The starting design is an 84-residue helical minibinder directed at an integrase from Burkholderiaceae, possibly a single domain of that protein. It lays its first helix across the target's helices and a connecting loop.

Target sequence: MHDDASDALSQHMIDLRTWISDWYDHAFKAGLVRPPFTVDDAIVERLEGYFKAGLTPAEGAIAFFGFVH

Starting design: SEYVEAEKTKIQLEIFVYVRYIFPVIRRAAERAGGEGVELVDEVGRAVKKRVGEEIRTMSLEELRVALRLAKELARIAEEAAAQ

Backbone model:
């Protein structure tokens, strides 16, 4: 059984998942991270914070890894 | 290869999205039922997230794809259970 509230929560998860995938792709292609990258709960919590704050994946990559001098 | 490792990392991140989703859904259900069990949900959630991090670190790409499907199903089940 599908429920409209469940669909809305699922869409949030789809959007977050897509954002995080784009975030990692950007960081990897830009050379900001090299595999292997250790994933844990704290990292994903931080990324969700960037997503909710409205950062683009590129802005999130800079915020997480970047230091521009 | 770096491309394989990058794909594994993306799947690990996606698994965590679903795992992190499960416990807030259950927590909201516990809150609506009068708040009993909220502390237990928080404790279990922390332990599960820690264990998931330990387990996915050594998985192959194929194992991670299977784990992702499972995490998605568990999230769907949690939503359905919380809606009842």
């Amino acid at each position: 059984m599908h429920d409209d509230a469940s669909d809305a929560l699922s869409q949030h998860m789809i959007d977050l998942r897509t954002w995080i995938s784009d975030w990692y792709d950007h960081a990897f292609k830009a050379g900001l991270v090299r595999p292997p990258f250790t994933v844990d709960d704290a990292i994903v919590e931080r990324l969700e914070g960037y997503f909710k704050a409205g950062l683009t994946p590129a802005e999130g990559a800079i915020a997480f890894f970047g230091f521009v001098h | 290869s770096e491309y394989v490792e990058a794909e594994k990392t993306k799947i690990q991140l996606e698994i965590f999205v679903y795992v992190r989703y499960i416990f807030p859904v259950i927590r909201r259900a516990a809150e609506r039922a009068g708040g009993e069990g909220v502390e237990l949900v928080d404790e279990v959630g922390r332990a599960v997230k820690k264990r998931v991090g330990e387990e996915i670190r050594t998985m192959s790409l194929e194992e991670l794809r299977v784990a992702l499907r499972l995490a998605k199903e568990l999230a769907r089940i949690a939503e359905e259970a919380a809606a009842q």

All structures and outcomes here are computed predictions, and none has been checked by experiment.

Midway along helix 1, binder Leu13 sits among the target's Ile20, Trp23, Tyr24 and Val39. To either side, binder Lys10 forms a salt bridge with target Asp25, and binder Arg20 pairs with target Asp41 and Glu48. Each variant is made from, and compared with, the current lead, which at first is this design. Every replacement is in the binder.

Is the variant with Leu13 to Asp and Glu79 to Asn a gain, a loss or neutral for predicted binding?

Result: A large loss, and the lead stays. No reliable bound arrangement emerges. Asp probably puts a charge into the hydrophobic patch that Leu13 fills, although Glu79, which touches target Ser6 from helix 3, changes too.

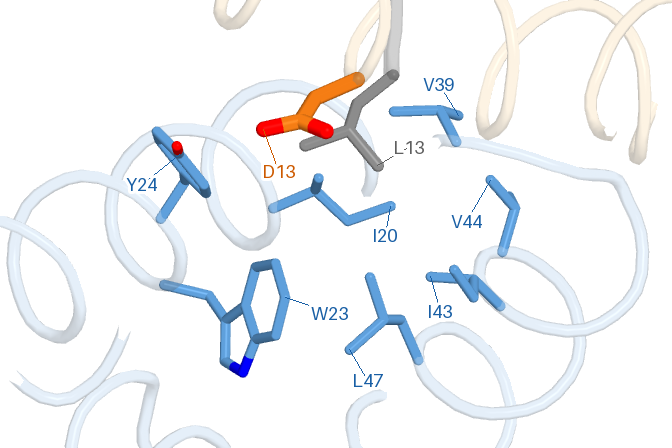
Leu13 to Asp, overlaid on the earlier design's pose near target Ile20, Trp23, Tyr24 and Val39, with the old side chain gray, the new one orange and target residues blue. These views use one predicted model apiece and draw its polar contacts as dashes; the text follows the consensus of the predictions, so the two can differ.

Does Lys10 to Arg sacrifice predicted binding strength?

Result: No, strength is about preserved, and Lys stays. Arg gives up contact with target Tyr24 but still touches Ser21 and pairs with Asp25. Either positive side chain seems to suit that carboxylate.

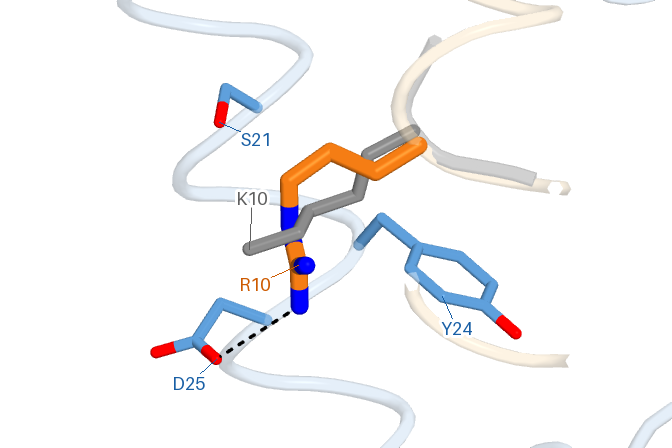
Lys10 to Arg, with target Ser21, Tyr24 and Asp25.

Would you classify Gln12 to Phe with Glu79 to Asp as enhancing, reducing or neutral for computed affinity?

Result: Affinity-reducing in the prediction, so neither is kept. Phe touches target Val39 as Gln does, while the shorter Asp leaves target Ser6 and only grazes Leu9 and Ser10. Binder Leu13 also loses target Trp23. The two replacements' effects cannot be separated.

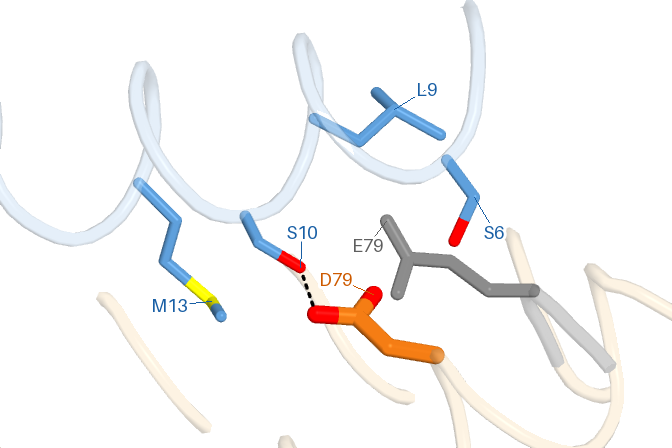
Glu79 to Asp, with target Ser6, Leu9, Ser10 and Met13.

Does Leu13 to Tyr raise predicted binding?

Result: It doesn't; it lowers it, and Leu stays. Tyr keeps target Ile20 and Val39 but trades Trp23 and Tyr24 for Phe37, Thr38, Ile43 and Val44, hydrogen bonding to the Thr38 backbone. Neighboring binder residues Gln12 and Phe16 lose contacts, which suggests that the larger ring disturbs the fit.

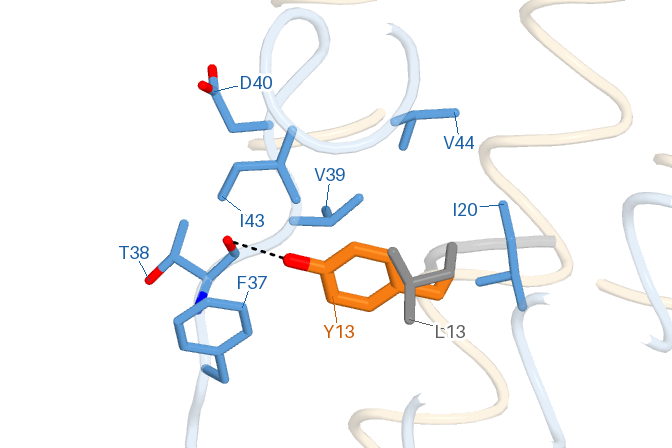
Leu13 to Tyr, with target Ile20, Phe37, Thr38, Val39, Ile43 and Val44.

In what direction, if any, would Lys10 to Asn move modelled binding?

Result: No direction; it stays roughly put, as does the lead. Asn no longer rests against target Ser21 and Tyr24, and it exchanges the Asp25 salt bridge for a hydrogen bond. An uncharged polar partner is apparently enough.

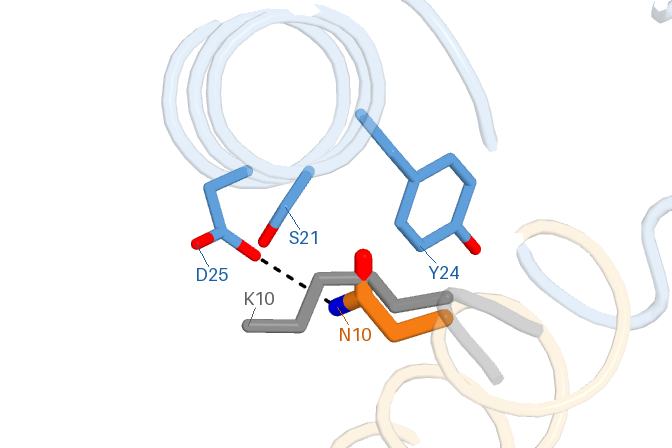
Lys10 to Asn, with target Ser21, Tyr24 and Asp25.

Is Lys10 to Phe a predicted gain, a loss or neutral?

Result: A loss, and it is dropped. The ring lies against target Ser21 and Tyr24 but offers Asp25 no polar partner. Since Arg and Asn both supply one and are tolerated, its absence is the likely cost.

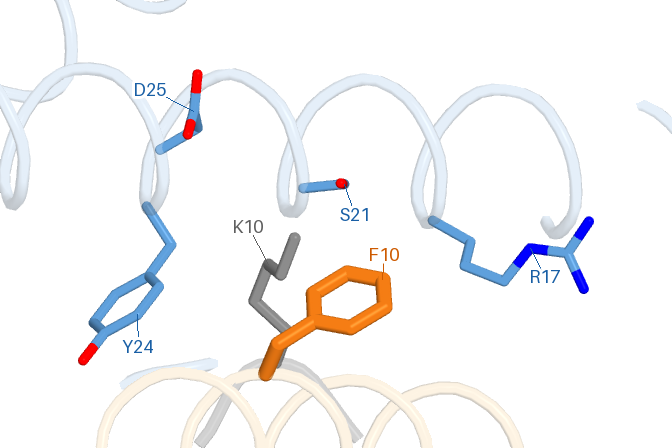
Lys10 to Phe, with target Arg17, Ser21, Tyr24 and Asp25.

Does combining Lys10 to Leu with Gln12 to Leu sacrifice expected binding strength?

Result: Yes, a great deal, and the lead is unchanged. Leu12 still meets target Val39, but Leu10 retains only target Ser21, losing Tyr24 and Asp25. This fits a need for polarity at position 10, though Leu12 may share the blame.

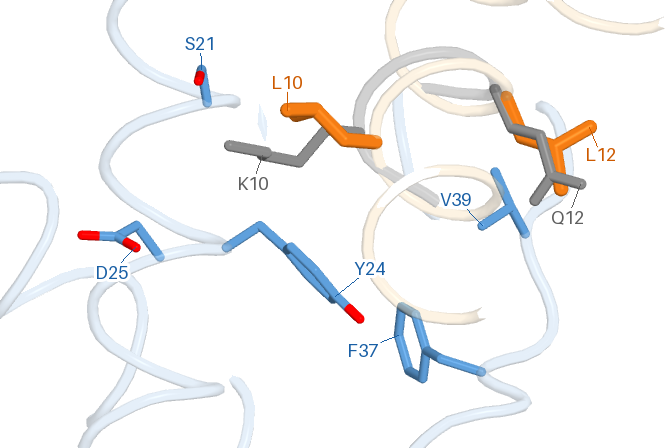
Lys10 to Leu and Gln12 to Leu, with target Ser21, Tyr24, Asp25 and Val39.

Is Gln12 to Arg predicted to be affinity-enhancing, affinity-reducing or neutral?

Result: Neutral, so Gln stays. Both long polar side chains lean on target Val39, and the added charge finds no salt bridge on the target.

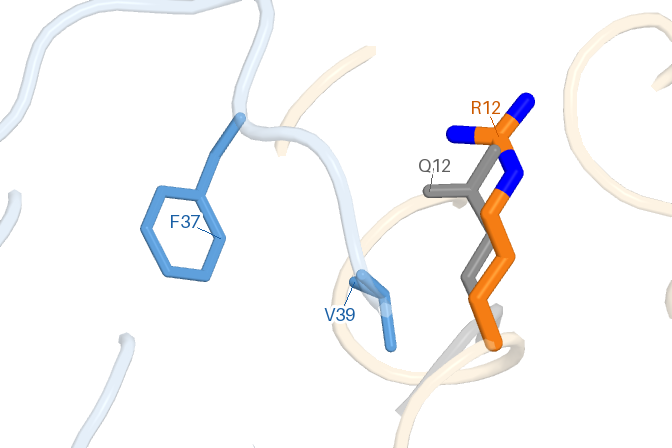
Gln12 to Arg, with target Phe37 and Val39.

Does Thr9 to Gly raise computed binding?

Result: It doesn't; the prediction is about flat, and Thr stays. Thr rests on target Tyr24 and Phe37, whereas Gly only brushes Tyr24 and Val39. New hydrogen bonds may compensate, from the binder's Ala6 backbone to target Tyr24 and from binder Glu14 to target Ser21.

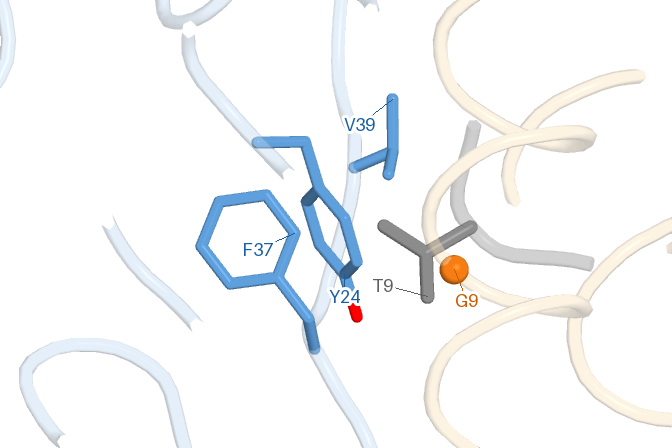
Thr9 to Gly, with target Tyr24, Phe37 and Val39.

Which way, if any, would Glu5 to Lys with Gln12 to Phe move predicted binding?

Result: Downward, and both are discarded. The two positions keep their respective target partners, Pro35 and Val39. As in the earlier Phe12 variant, binder Lys10, Leu13 and Arg20 lose packing against target Ser21, Trp23 and Asp41. The repetition points to Phe12, although neither variant isolates it.

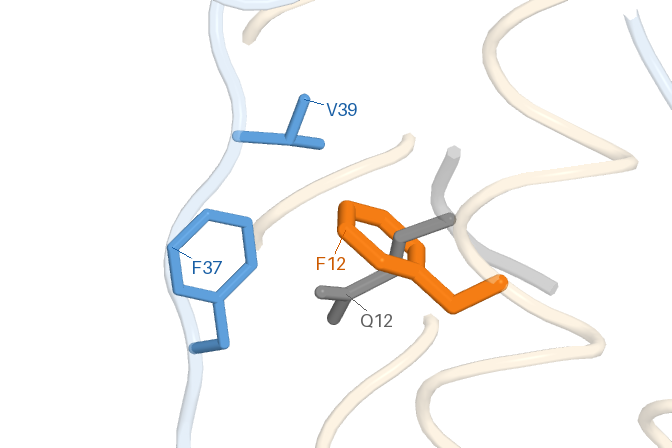
Gln12 to Phe, with target Phe37 and Val39.

Would you label Glu79 to Thr a gain, a loss or neutral for modelled binding?

Result: Neutral, and Glu stays. Thr maintains the contact with target Ser6, so the negative charge seems dispensable here.

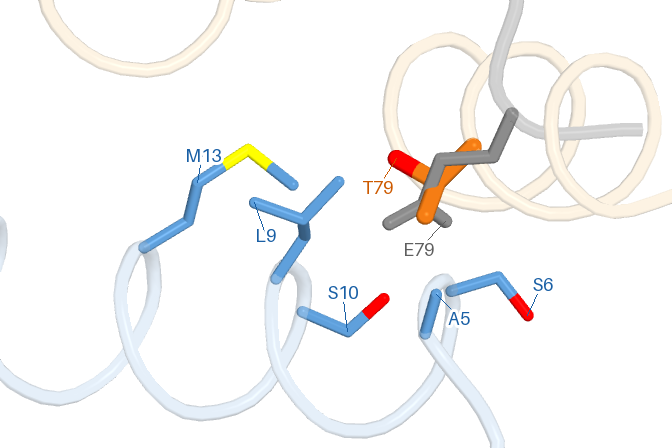
Glu79 to Thr, with target Ser6, Leu9 and Ser10.

Does Leu13 to Pro sacrifice predicted binding strength?

Result: Yes, severely, so Leu remains. The variant has no dependable placement on the target. Pro lacks the backbone NH that a helix needs and has less reach than Leu, so it probably distorts helix 1 and underfills the hydrophobic patch.

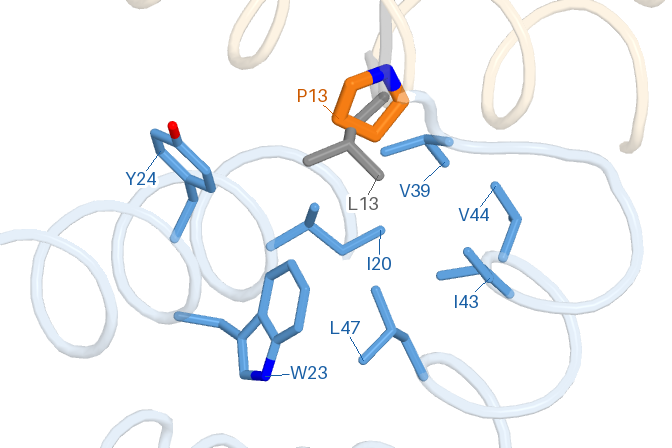
Leu13 to Pro, with target Ile20, Trp23, Tyr24 and Val39.

Is Arg57 to Phe expected to enhance affinity, reduce it or leave it alone?

Result: Predicted affinity falls sharply, and Arg stays. Arg57, on helix 2, only skims target Thr38, while Phe presses against Thr38 and Val39. Binder Gln12, Val17 and Tyr18 lose contact with target Val39, Leu16 and Met13, respectively. Other contacts form, but the ring may be nudging helix 1 out of position.

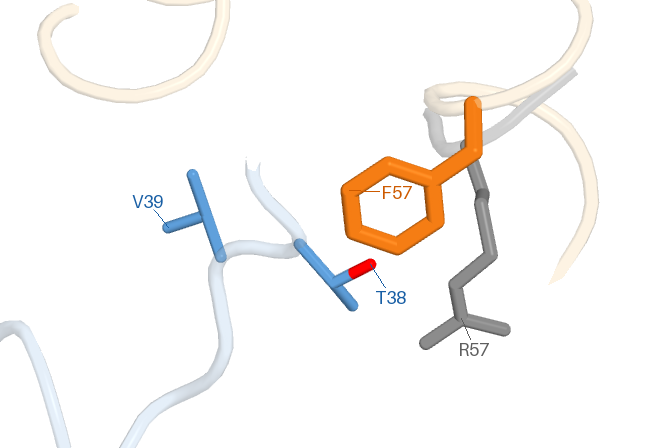
Arg57 to Phe, with target Thr38 and Val39.

Does Thr9 to Arg raise modelled binding?

Result: It doesn't; there is little change, and the lead stands. Arg keeps target Tyr24 and Phe37 and adds a hydrogen bond to the Phe37 backbone, while binder Glu5 loses target Pro35. Position 9 appears to accept very different sizes.

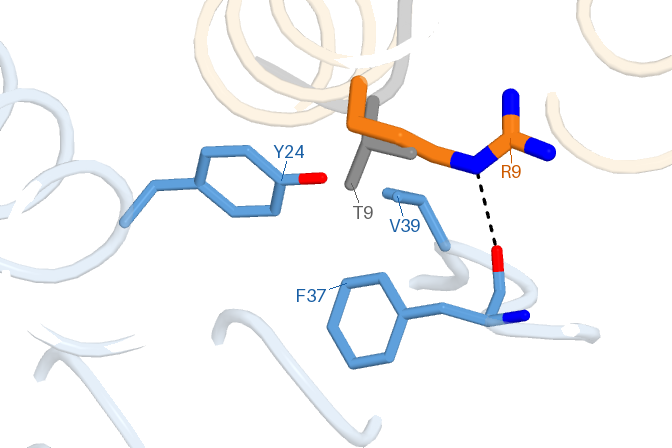
Thr9 to Arg, with target Tyr24, Phe37 and Val39.

In what direction, if any, would Phe16 to Met move computed binding?

Result: No clear direction, so Phe stays. Met holds on to target Asp41 and Val44 but releases Val39 and Asp40. A flexible hydrophobic side chain seems to cover enough of this surface.

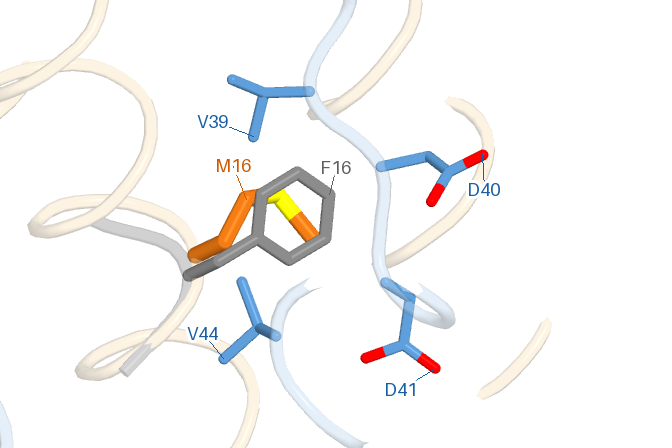
Phe16 to Met, with target Val39, Asp40, Asp41 and Val44.

Is Ala75 to Lys a gain, a loss or neutral for predicted binding?

Result: A gain, and this variant becomes the current lead. From helix 3, Ala scarcely reaches target Met13, whereas Lys lies against it, presumably using its long hydrocarbon stem. Binder Tyr21 also gains target Ser10, and binder Arg28 pairs with target Asp3. These additions apparently outweigh losses that include the salt bridge from binder Lys49 to target Asp41.

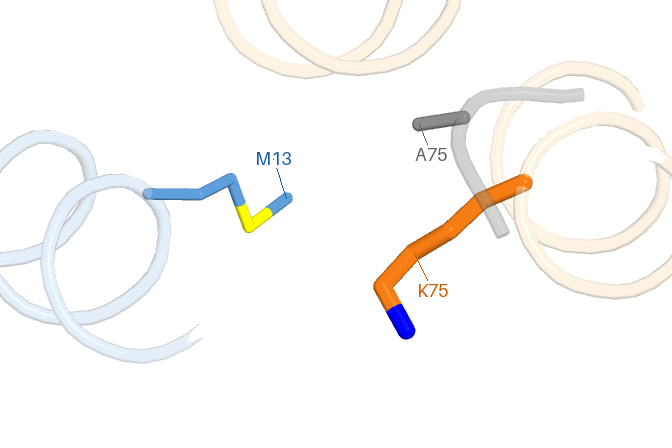
Ala75 to Lys, with target Met13.

Does combining Glu2 to Ile with Phe16 to Trp sacrifice computed binding strength?

Result: No, predicted strength improves, and both join Lys75 in the current lead. Ile touches target Phe28 and Pro35, as Glu does in the preceding lead, and may suit those nonpolar rings better. Trp keeps target Asp40, Asp41 and Val44 but loses Val39. Binder Ala6 gains target Tyr24, and binder Thr9 hydrogen bonds to the target's Phe37 backbone. Neither replacement can be credited alone.

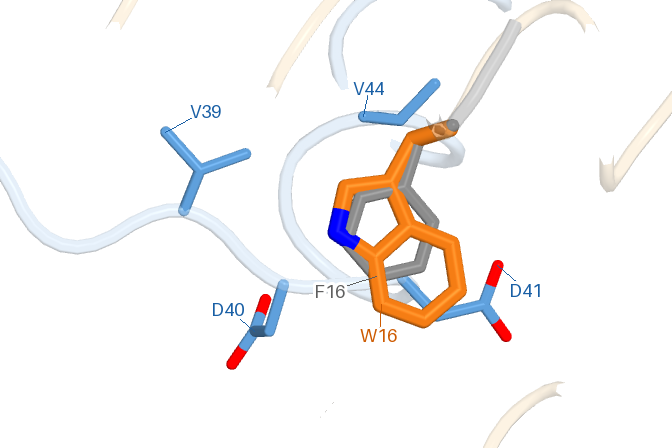
Phe16 to Trp, with target Val39, Asp40, Asp41 and Val44.

Would you classify Pro24 to Lys as enhancing, reducing or neutral for predicted affinity?

Result: Enhancing, and Lys24 enters the current lead. Pro makes no consistent target contact, while Lys rests on target Leu9 and forms a salt bridge with Glu48. Binder Arg28 switches from target Asp3 to Asp7 and also reaches Leu9, although binder Leu13 and Val17 lose target Trp23 and Leu16. The benefit may come from the new contacts, from removing a proline from helix 1, or from both.

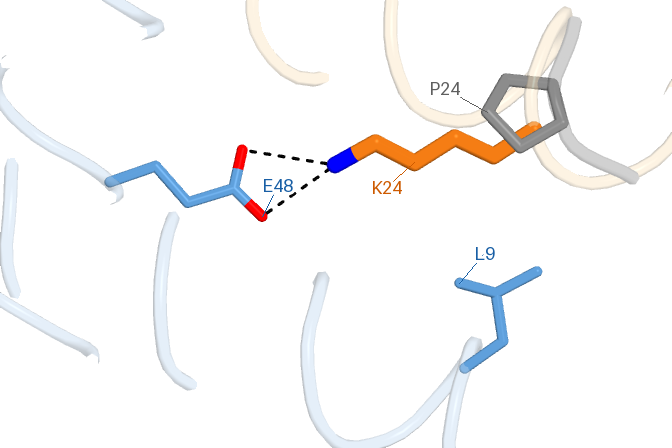
Pro24 to Lys, with target Leu9 and Glu48.

The best design overall carries Glu2 to Ile, Phe16 to Trp, Pro24 to Lys and Ala75 to Lys. It is predicted to bind far better than the starting design, and its interface is modelled with confidence.

Final design: SIYVEAEKTKIQLEIWVYVRYIFKVIRRAAERAGGEGVELVDEVGRAVKKRVGEEIRTMSLEELRVALRLAKELKRIAEEAAAQ

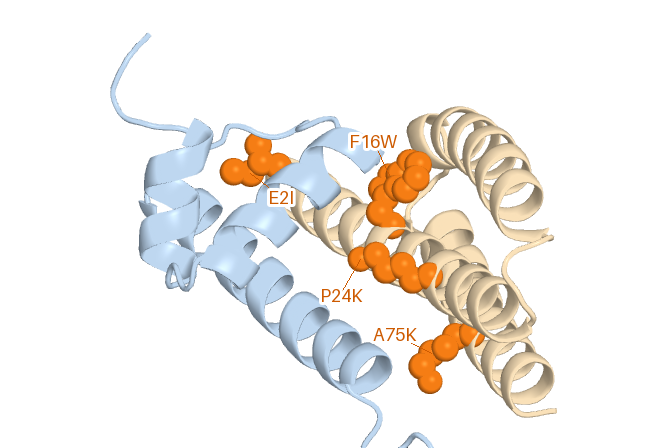
The whole final complex, with the target pale blue, the binder pale orange and the side chains that differ from the start as orange spheres.

The predictions favor a binder whose first helix carries the interface, with a hydrophobic center and polar flanks. At the center, they favor Leu at position 13 against target Ile20, Tyr24 and Val39. Position 10 does best with a polar partner for target Asp25, whether Lys, Arg or Asn. Position 16 accepts sizable hydrophobic side chains over target Val44, and Trp there is favored together with Ile2 beside target Phe28. Long, positive side chains extend the interface: binder Arg20, Lys24 and Arg28 meet the target's acidic residues, and binder Lys75 covers target Met13. Position 9 is tolerant.

The predictions advise against Pro, Tyr and probably Asp at position 13, nonpolar side chains at position 10, Phe at position 57 and, less certainly, hydrophobic replacements at position 12.